Student: The target is an iron chaperone from Devosia sp., possibly a single domain of it: MTVEPDNAGVAGSAAVDAYLARTPEPFRQAMADIRALLRSAAPDAREALVYGVPGIRQKGPLVCYAAFKAHCGFYPMDPVLLERFAPELTGFKTAKGTIQFTPDQPVPADLILRIVAARLEQDKAKGGRRG

The starting design is a 64-residue minibinder: ESEEIVREYRETYKDGSERIVTVTQEELNGETVYVFQEEYITPDGNVDYEFEFVAFPEEEPVLQ

The two are predicted to dock like this:
């Protein structure tokens, strides 16, 4: 049995479109705002569903984001990186690779852009981890 | 040390590389959370990438 947490080889942007279409307002706009920021910050990354939620990837997943019943999540997907930005997150509930937010208190755009930039630097250093 | 593996998914590719997804149930400040850890292991046995993704129970994403 093959586990396919993301199906990035299949029209990933269409899958993200469908996710947003199923998401009610005001959560849909919050997802669309993050999506636009990610497209700007990582123009070469591919859109995909990661564990059923929207995200972007190059070799592996970079970040993802999600809408739930009562809140949203933004996922830097690296708990060490999350700790680096912790002083800027004092208004948000956080845990390991997760930042919770609501549409009326979104994660600041500048912070999202810097998180994505840091993830892209880690991605560029792939292979360099091996020496 | 109360981490408990709830699910494990493993895919082995033709070149011998592997993708391993482990879901662990943990307590974080009195709340139950699910921690998703993914590793991609090259045919040489080296970790190419890894990440963590945390979901609260009411936020349980699709695990597939």
């Amino acid at each position: 049995m093959t586990v396919e947490p993301d199906n990035a080889g299949v029209a990933g942007s269409a899958a993200v479109d469908a996710y947003l279409a199923r998401t009610p307002e005001p959560f849909r706009q919050a997802m669309a705002d993050i999506r636009a920021l990610l497209r700007s910050a990582a123009p070469d990354a591919r859109e995909a569903l990661v564990y059923g939620v929207p995200g972007i990837r190059q070799k592996g997943p970079l970040v993802c984001y999600a809408a739930f019943k009562a809140h949203c999540g933004f996922y830097p997907m690296d708990p060490v990186l999350l700790e680096r930005f912790a002083p800027e997150l004092t208004g948000f509930k956080t845990a390991k690779g997760t930042i919770q937010f609501t549409p009326d208190q979104p994660v600041p755009a500048d912070l999202i852009l810097r998180i994505v930039a840091a993830r892209l630097e880690q991605d560029k250093a792939k292979g360099g981890r091996r020496g | 040390e109360s981490e408990e593996i709830v699910r494990e998914y493993r895919e082995t590719y033709k070149d011998g590389s592997e993708r391993i997804v482990t879901v662990t149930q943990e307590e974080l400040n009195g709340e139950t959370v699910y921690v998703f850890q993914e590793e991609y292991i090259t045919p040489d046995g080296n970790v190419d990438y890894e990440f963590e993704f945390v979901a609260f129970p009411e936020e349980e994403p699709v695990l597939q």

How does it sit on the target?

Tutor: The model cannot place it with confidence. All structures and binding changes here are computed from predicted interfaces, not measured. Each round is compared with the reference, the best design so far.

Student: What does E38R/E59I do?

Tutor: It is predicted to be damaging, so the start remains the reference. The binder loses acids in its third strand and a loop, but with neither design reliably placed, contacts cannot explain the result.

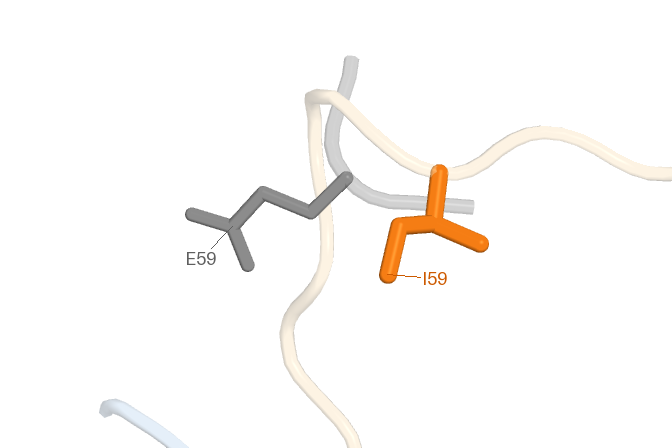
E59I, with the old binder overlaid on the new pose and no target residue near enough to draw; close-ups show old side chains gray, new ones orange and target residues blue. Only one of the repeated predictions is pictured each time, with dashes for its possible hydrogen bonds; the text counts only contacts that most of the models share.

Student: And F51A/E58D?

Tutor: Predicted binding is greatly improved, making this the reference. A defined pose appears, with Ala51, in the binder's fourth strand, against target Met77, and loop residue Asp58 grazing target His71. A smaller side chain may let the strand approach closely, though the two substitutions are not separated.

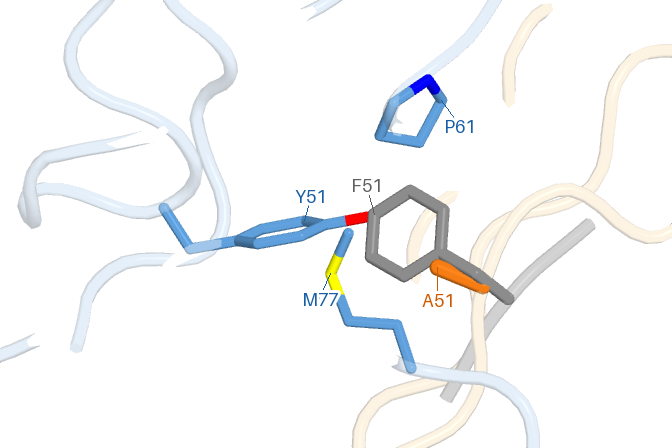
F51A, with target Tyr51, Pro61 and Met77.

Student: What about S17N/V21A, in the second strand?

Tutor: It scores far below the reference, and the pose becomes uncertain again. Binder Ser17 has no lasting contact, whereas Val21 rests against target Val3 and Tyr51. Shrinking that hydrophobic side chain is the likelier cause, but Asn17 may contribute.

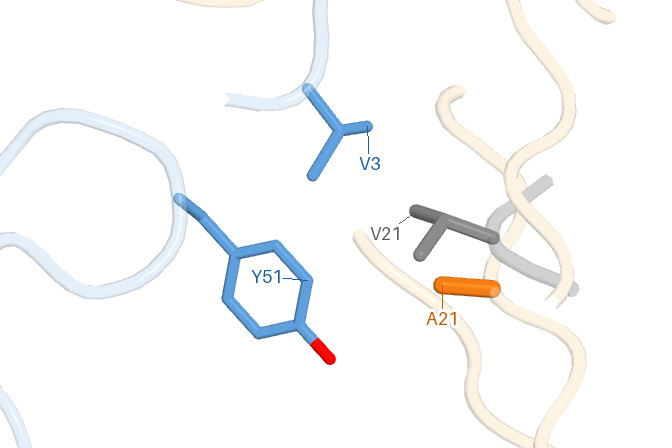
V21A, with target Val3 and Tyr51.

Student: How does E52D fare?

Tutor: It is predicted to weaken binding. In the fourth strand, Glu52 forms a backbone hydrogen bond with target Met77, touches Pro79 and makes a salt bridge to Lys96. Asp52 retains only the bridge, in a different pose. The shorter acid perhaps cannot reach the lysine while the backbone stays paired.

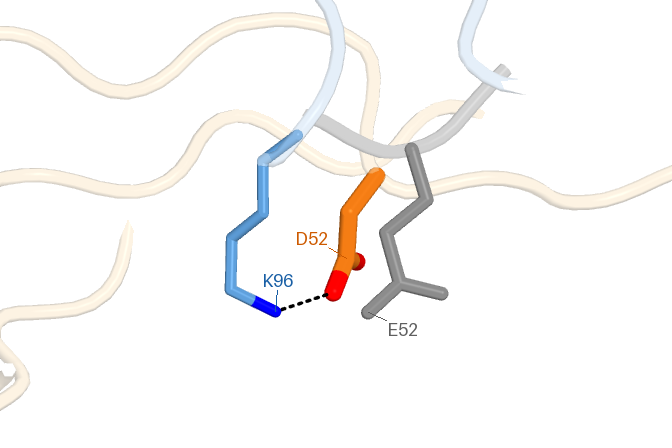
E52D and target Lys96, with the old binder overlaid on the new pose.

Student: And E26D/E52F?

Tutor: Predicted binding is reduced. Phe52 preserves the contacts with target Met77 and Pro79 but cannot form the salt bridge, and the binder moves somewhat. Asp26, in the second strand, brushes target Lys96 just as Glu26 does. With the previous round, this suggests position 52 benefits from both charge and reach.

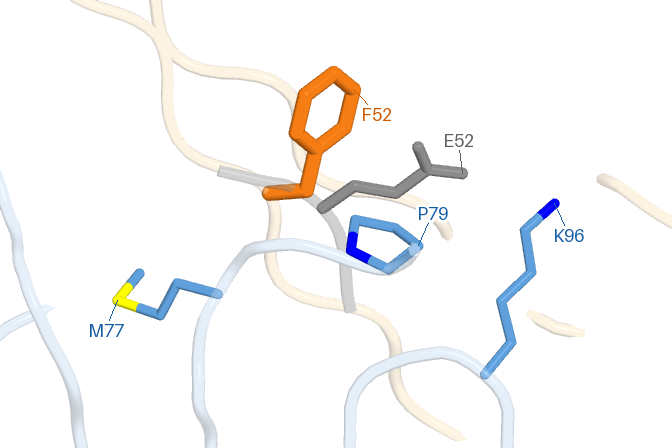
E52F, with target Met77, Pro79 and Lys96.

Student: What happens with Y9M/F53M?

Tutor: The pair is predicted to be damaging. In the first strand, Tyr9 covers target Val3, Glu4 and Pro5, while Met9 reaches only Val3. In the fourth, Phe53 lies against target Met1, Tyr51, Tyr75, Met77 and Gly97, while Met53 keeps only the tyrosines. A flexible chain probably fills this broad patch less well than a ring, although both substitutions shed contacts.

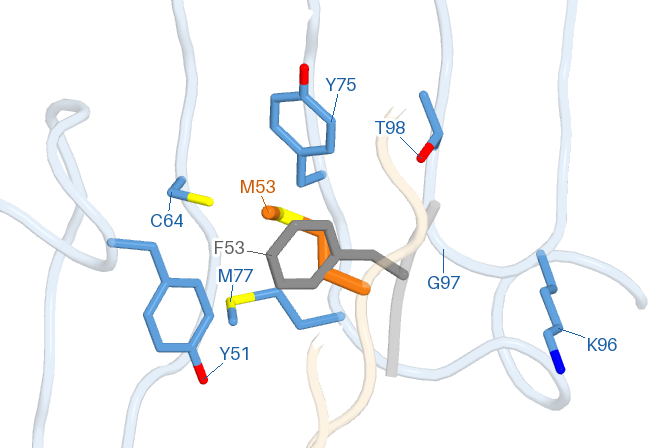
F53M, with target residues including Tyr51, Tyr75, Met77 and Gly97.

Student: What about K14P, in a loop?

Tutor: It is predicted to strengthen binding and becomes the reference. Neither residue holds a contact with the target. Elsewhere, binder Phe36 meets target Tyr51 and binder Arg19 hydrogen-bonds to target Gly131, while several contacts with target Arg130 disappear. Proline may stiffen the loop, but the contacts give no clear explanation.

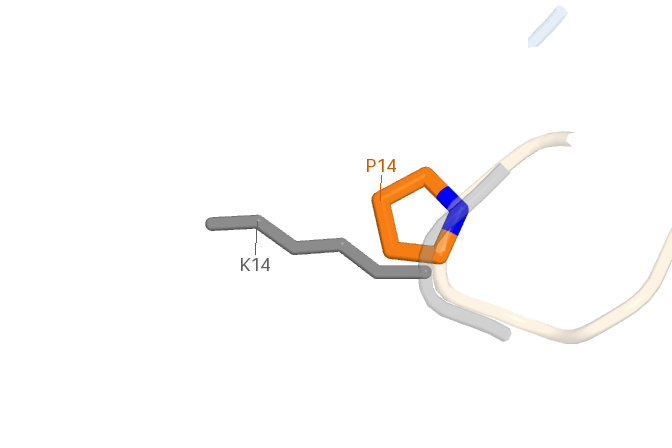
K14P, with no target residue near enough to draw.

Student: And Y40R/E52K?

Tutor: That scores below the reference. Lys52 keeps the contacts with target Met77 and Pro79 but puts a positive charge beside Lys96. In the third strand, Arg40 gives up the tyrosine's contact with target Arg129 for a salt bridge to Asp6 and contacts with Lys59, yet sits near Arg57. Repulsion at either position could outweigh the gains.

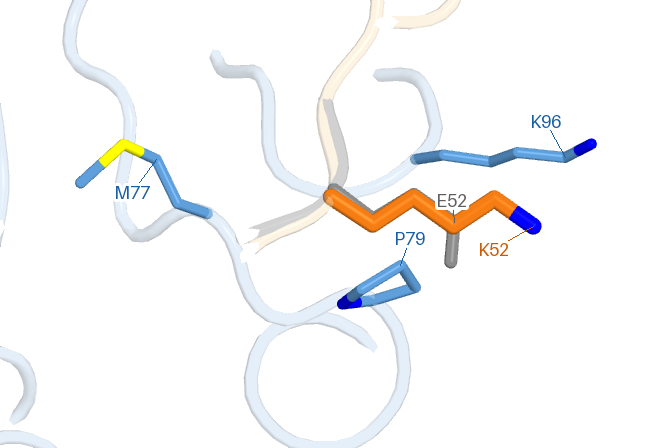
E52K, with target Met77, Pro79 and Lys96.

Student: How does R19H/F56Y do?

Tutor: Predicted binding is sharply reduced. Arg19, in the second strand, touches target Pro5 and bonds to the Gly131 backbone, despite lying near Arg57 and Arg129; His19 makes no lasting contact. In a loop, Tyr56 retains phenylalanine's contacts with target Lys93 and Gln100 but loses Ala95, perhaps because the hydroxyl displaces the ring. Either loss could matter.

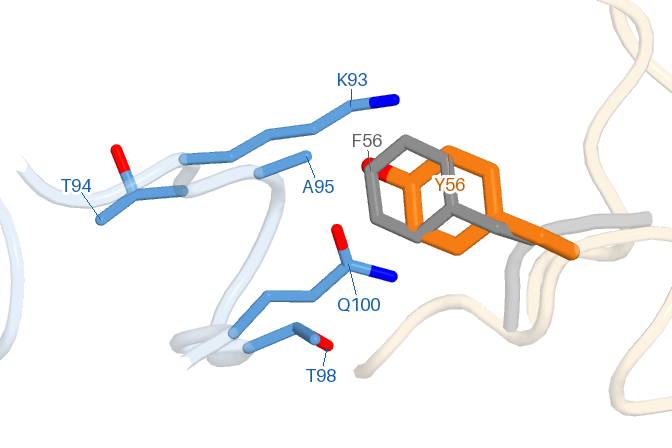
F56Y, with target residues including Lys93, Ala95 and Gln100.

Student: And V54A alone?

Tutor: It is predicted to weaken binding greatly. Val54, in the fourth strand, nestles against target Ala95 and Lys96 and hydrogen-bonds through its backbone to Lys96 and Thr98. Ala54 keeps only the Lys96 contacts, and the binder slips. Valine's branched side chain suits a strand and probably holds this pairing in place.

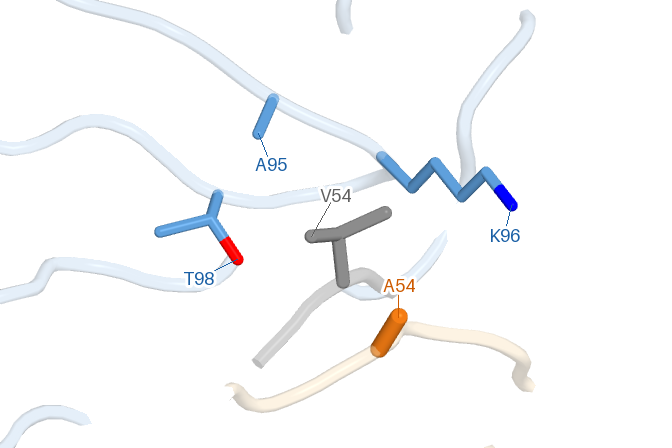
V54A, with target Ala95, Lys96 and Thr98.

Student: What about A51F/E59Y?

Tutor: It scores far below the reference, with no reliable placement. Binder Ala51 fits against target Met77, and loop residue Glu59 touches target Phe68 and His71 while hydrogen-bonding to His71, Tyr75 and Gln100. Restoring phenylalanine may crowd the strand, and tyrosine may disrupt that polar network.

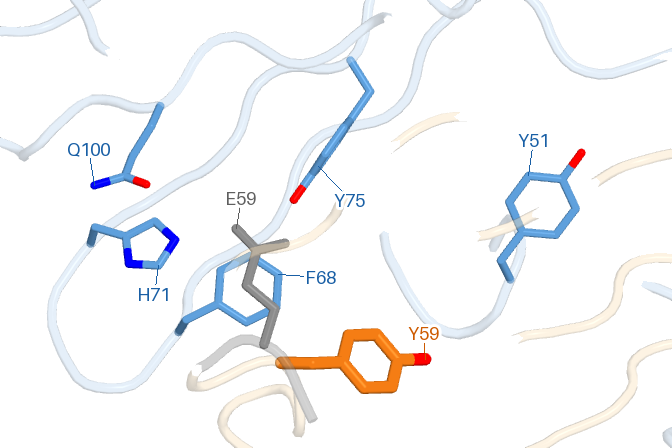
E59Y, with target Tyr51, Phe68, His71, Tyr75 and Gln100.

Student: And E59N?

Tutor: This is predicted to be severely damaging. Asn59 still touches target Phe68, but the hydrogen bonds vanish and the pose moves. Since this substitution stands alone, it points to Glu59 as an anchor, probably because its longer, charged side chain reaches donors that asparagine cannot.

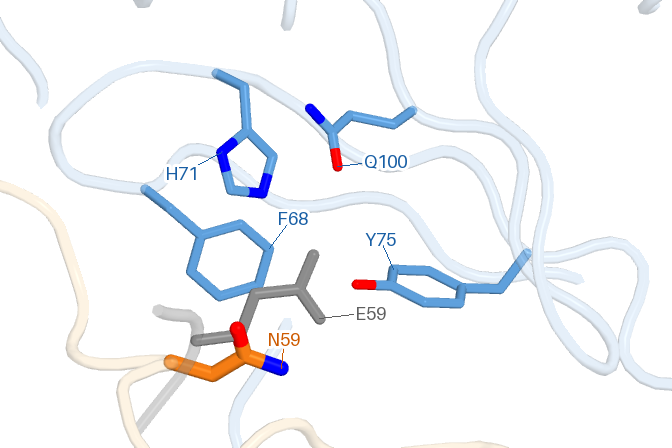
E59N, with target Phe68, His71, Tyr75 and Gln100.

Student: What does Y9K/E60Y do?

Tutor: It is predicted to be advantageous and becomes the reference. Lys9 abandons tyrosine's contacts with target Val3, Glu4 and Pro5, and loop position 60 has no lasting contact either way. Meanwhile, binder Asp48 gains target Lys126 and Gly127, and binder Leu63 meets target Val53. The benefit may be indirect, and Tyr9 appears dispensable.

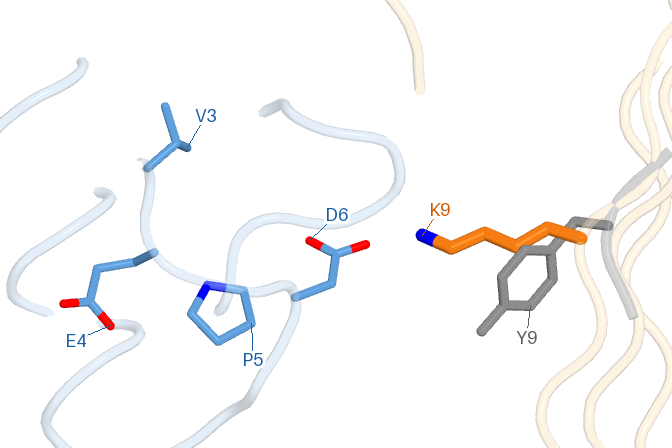
Y9K, with target Val3, Glu4, Pro5 and Asp6.

Student: And F36I/Y40W, in the third strand?

Tutor: The pair is predicted to be tolerated, with binding about unchanged, so the reference stays. Ile36 touches target Tyr51 as Phe36 does. Trp40 loses tyrosine's hydrogen bond to the target Arg129 backbone, but keeps Arg130 and adds Gly131. These exchanges may roughly cancel.

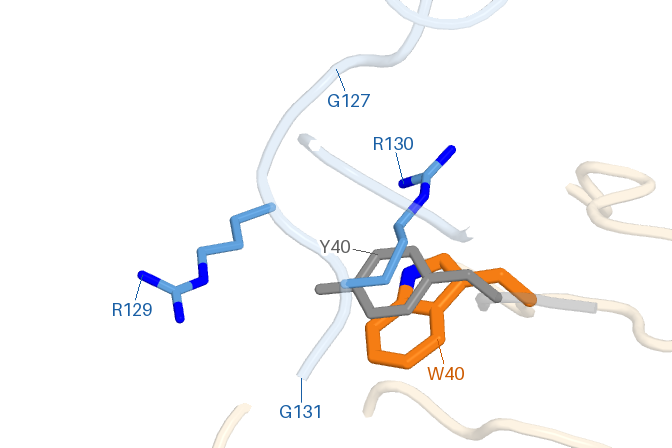
Y40W, with target Gly127, Arg129, Arg130 and Gly131.

Student: What about D48E/E50D, in the fourth strand?

Tutor: Predicted binding is improved, and this becomes the reference. Glu48 keeps aspartate's contacts with target Lys126 and Gly127 and adds packing and a salt bridge with Arg130. Asp50 loses its packing against target Lys126 but retains salt bridges to Lys126 and Arg130, plus contacts with Pro61 and Arg119. The longer acid at 48 plausibly suits this basic tail, though the substitutions come together.

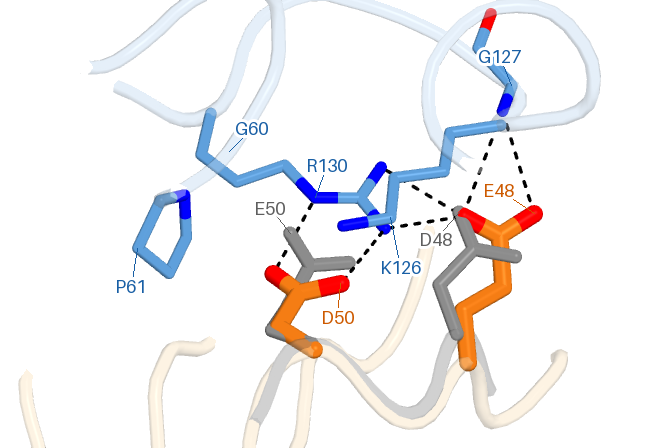
D48E/E50D, with target Gly60, Pro61, Lys126, Gly127 and Arg130.

Student: And R19H/E48R?

Tutor: It scores below the reference. His19 removes a like-charge approach to target Arg57 but gains nothing lasting. Arg48 loses the target's Lys126, Gly127 and Arg130 and rests on Lys59 instead; the binder moves, and its Asp50 loses the bridge to Lys126. The basic tail probably repels arginine, though His19 may share the cost.

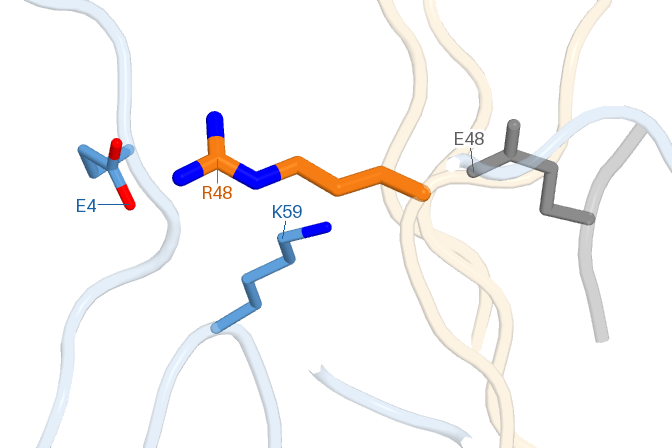
E48R and target Glu4 and Lys59, with the old binder overlaid on the new pose.

Student: Which design is best overall?

Tutor: The one carrying Y9K/K14P/D48E/E50D/F51A/E58D/E60Y. It scores far above the start and has a confidently predicted interface: ESEEIVREKRETYPDGSERIVTVTQEELNGETVYVFQEEYITPDGNVEYDAEFVAFPDEYPVLQ

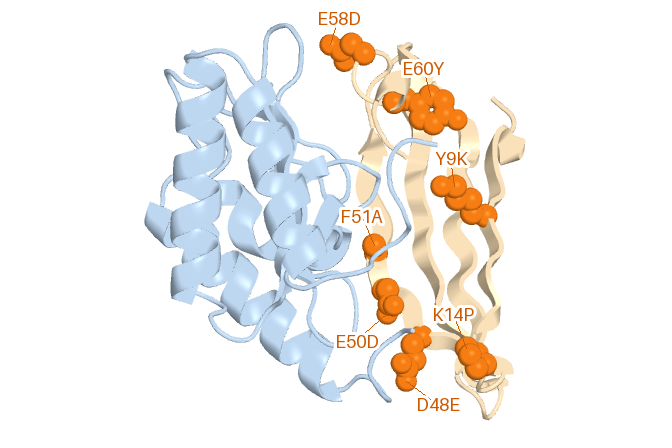
The final complex, with the target pale blue, the binder pale orange and side chains that differ from the start as orange spheres.

Student: So what does this target want from a binder?

Tutor: The predictions favor a strand whose backbone pairs with target Met77, Asp78 and Lys96. Along it, they favor small Ala51 against target Met77, aromatic Phe53 against target Tyr51, Tyr75 and Met77, and branched Val54 against target Ala95 and Lys96. Glu52 beats every alternative tried, although its salt bridge is absent from the final model.

Beyond that strand, binder Glu59 supplies hydrogen bonds to target His71, Tyr75 and Gln100, while binder Glu48 and Asp50 complement the basic tail. Binder Val21 and Phe56 add hydrophobic contacts, and Pro14 seems to help indirectly.

The clearest things to avoid are shortening Glu52, shrinking Val54 and replacing Glu59 with asparagine. Paired substitutions also argue, less firmly, against bulk at binder position 51, methionine at 53, histidine at 19 and positive charge at 48 or 52.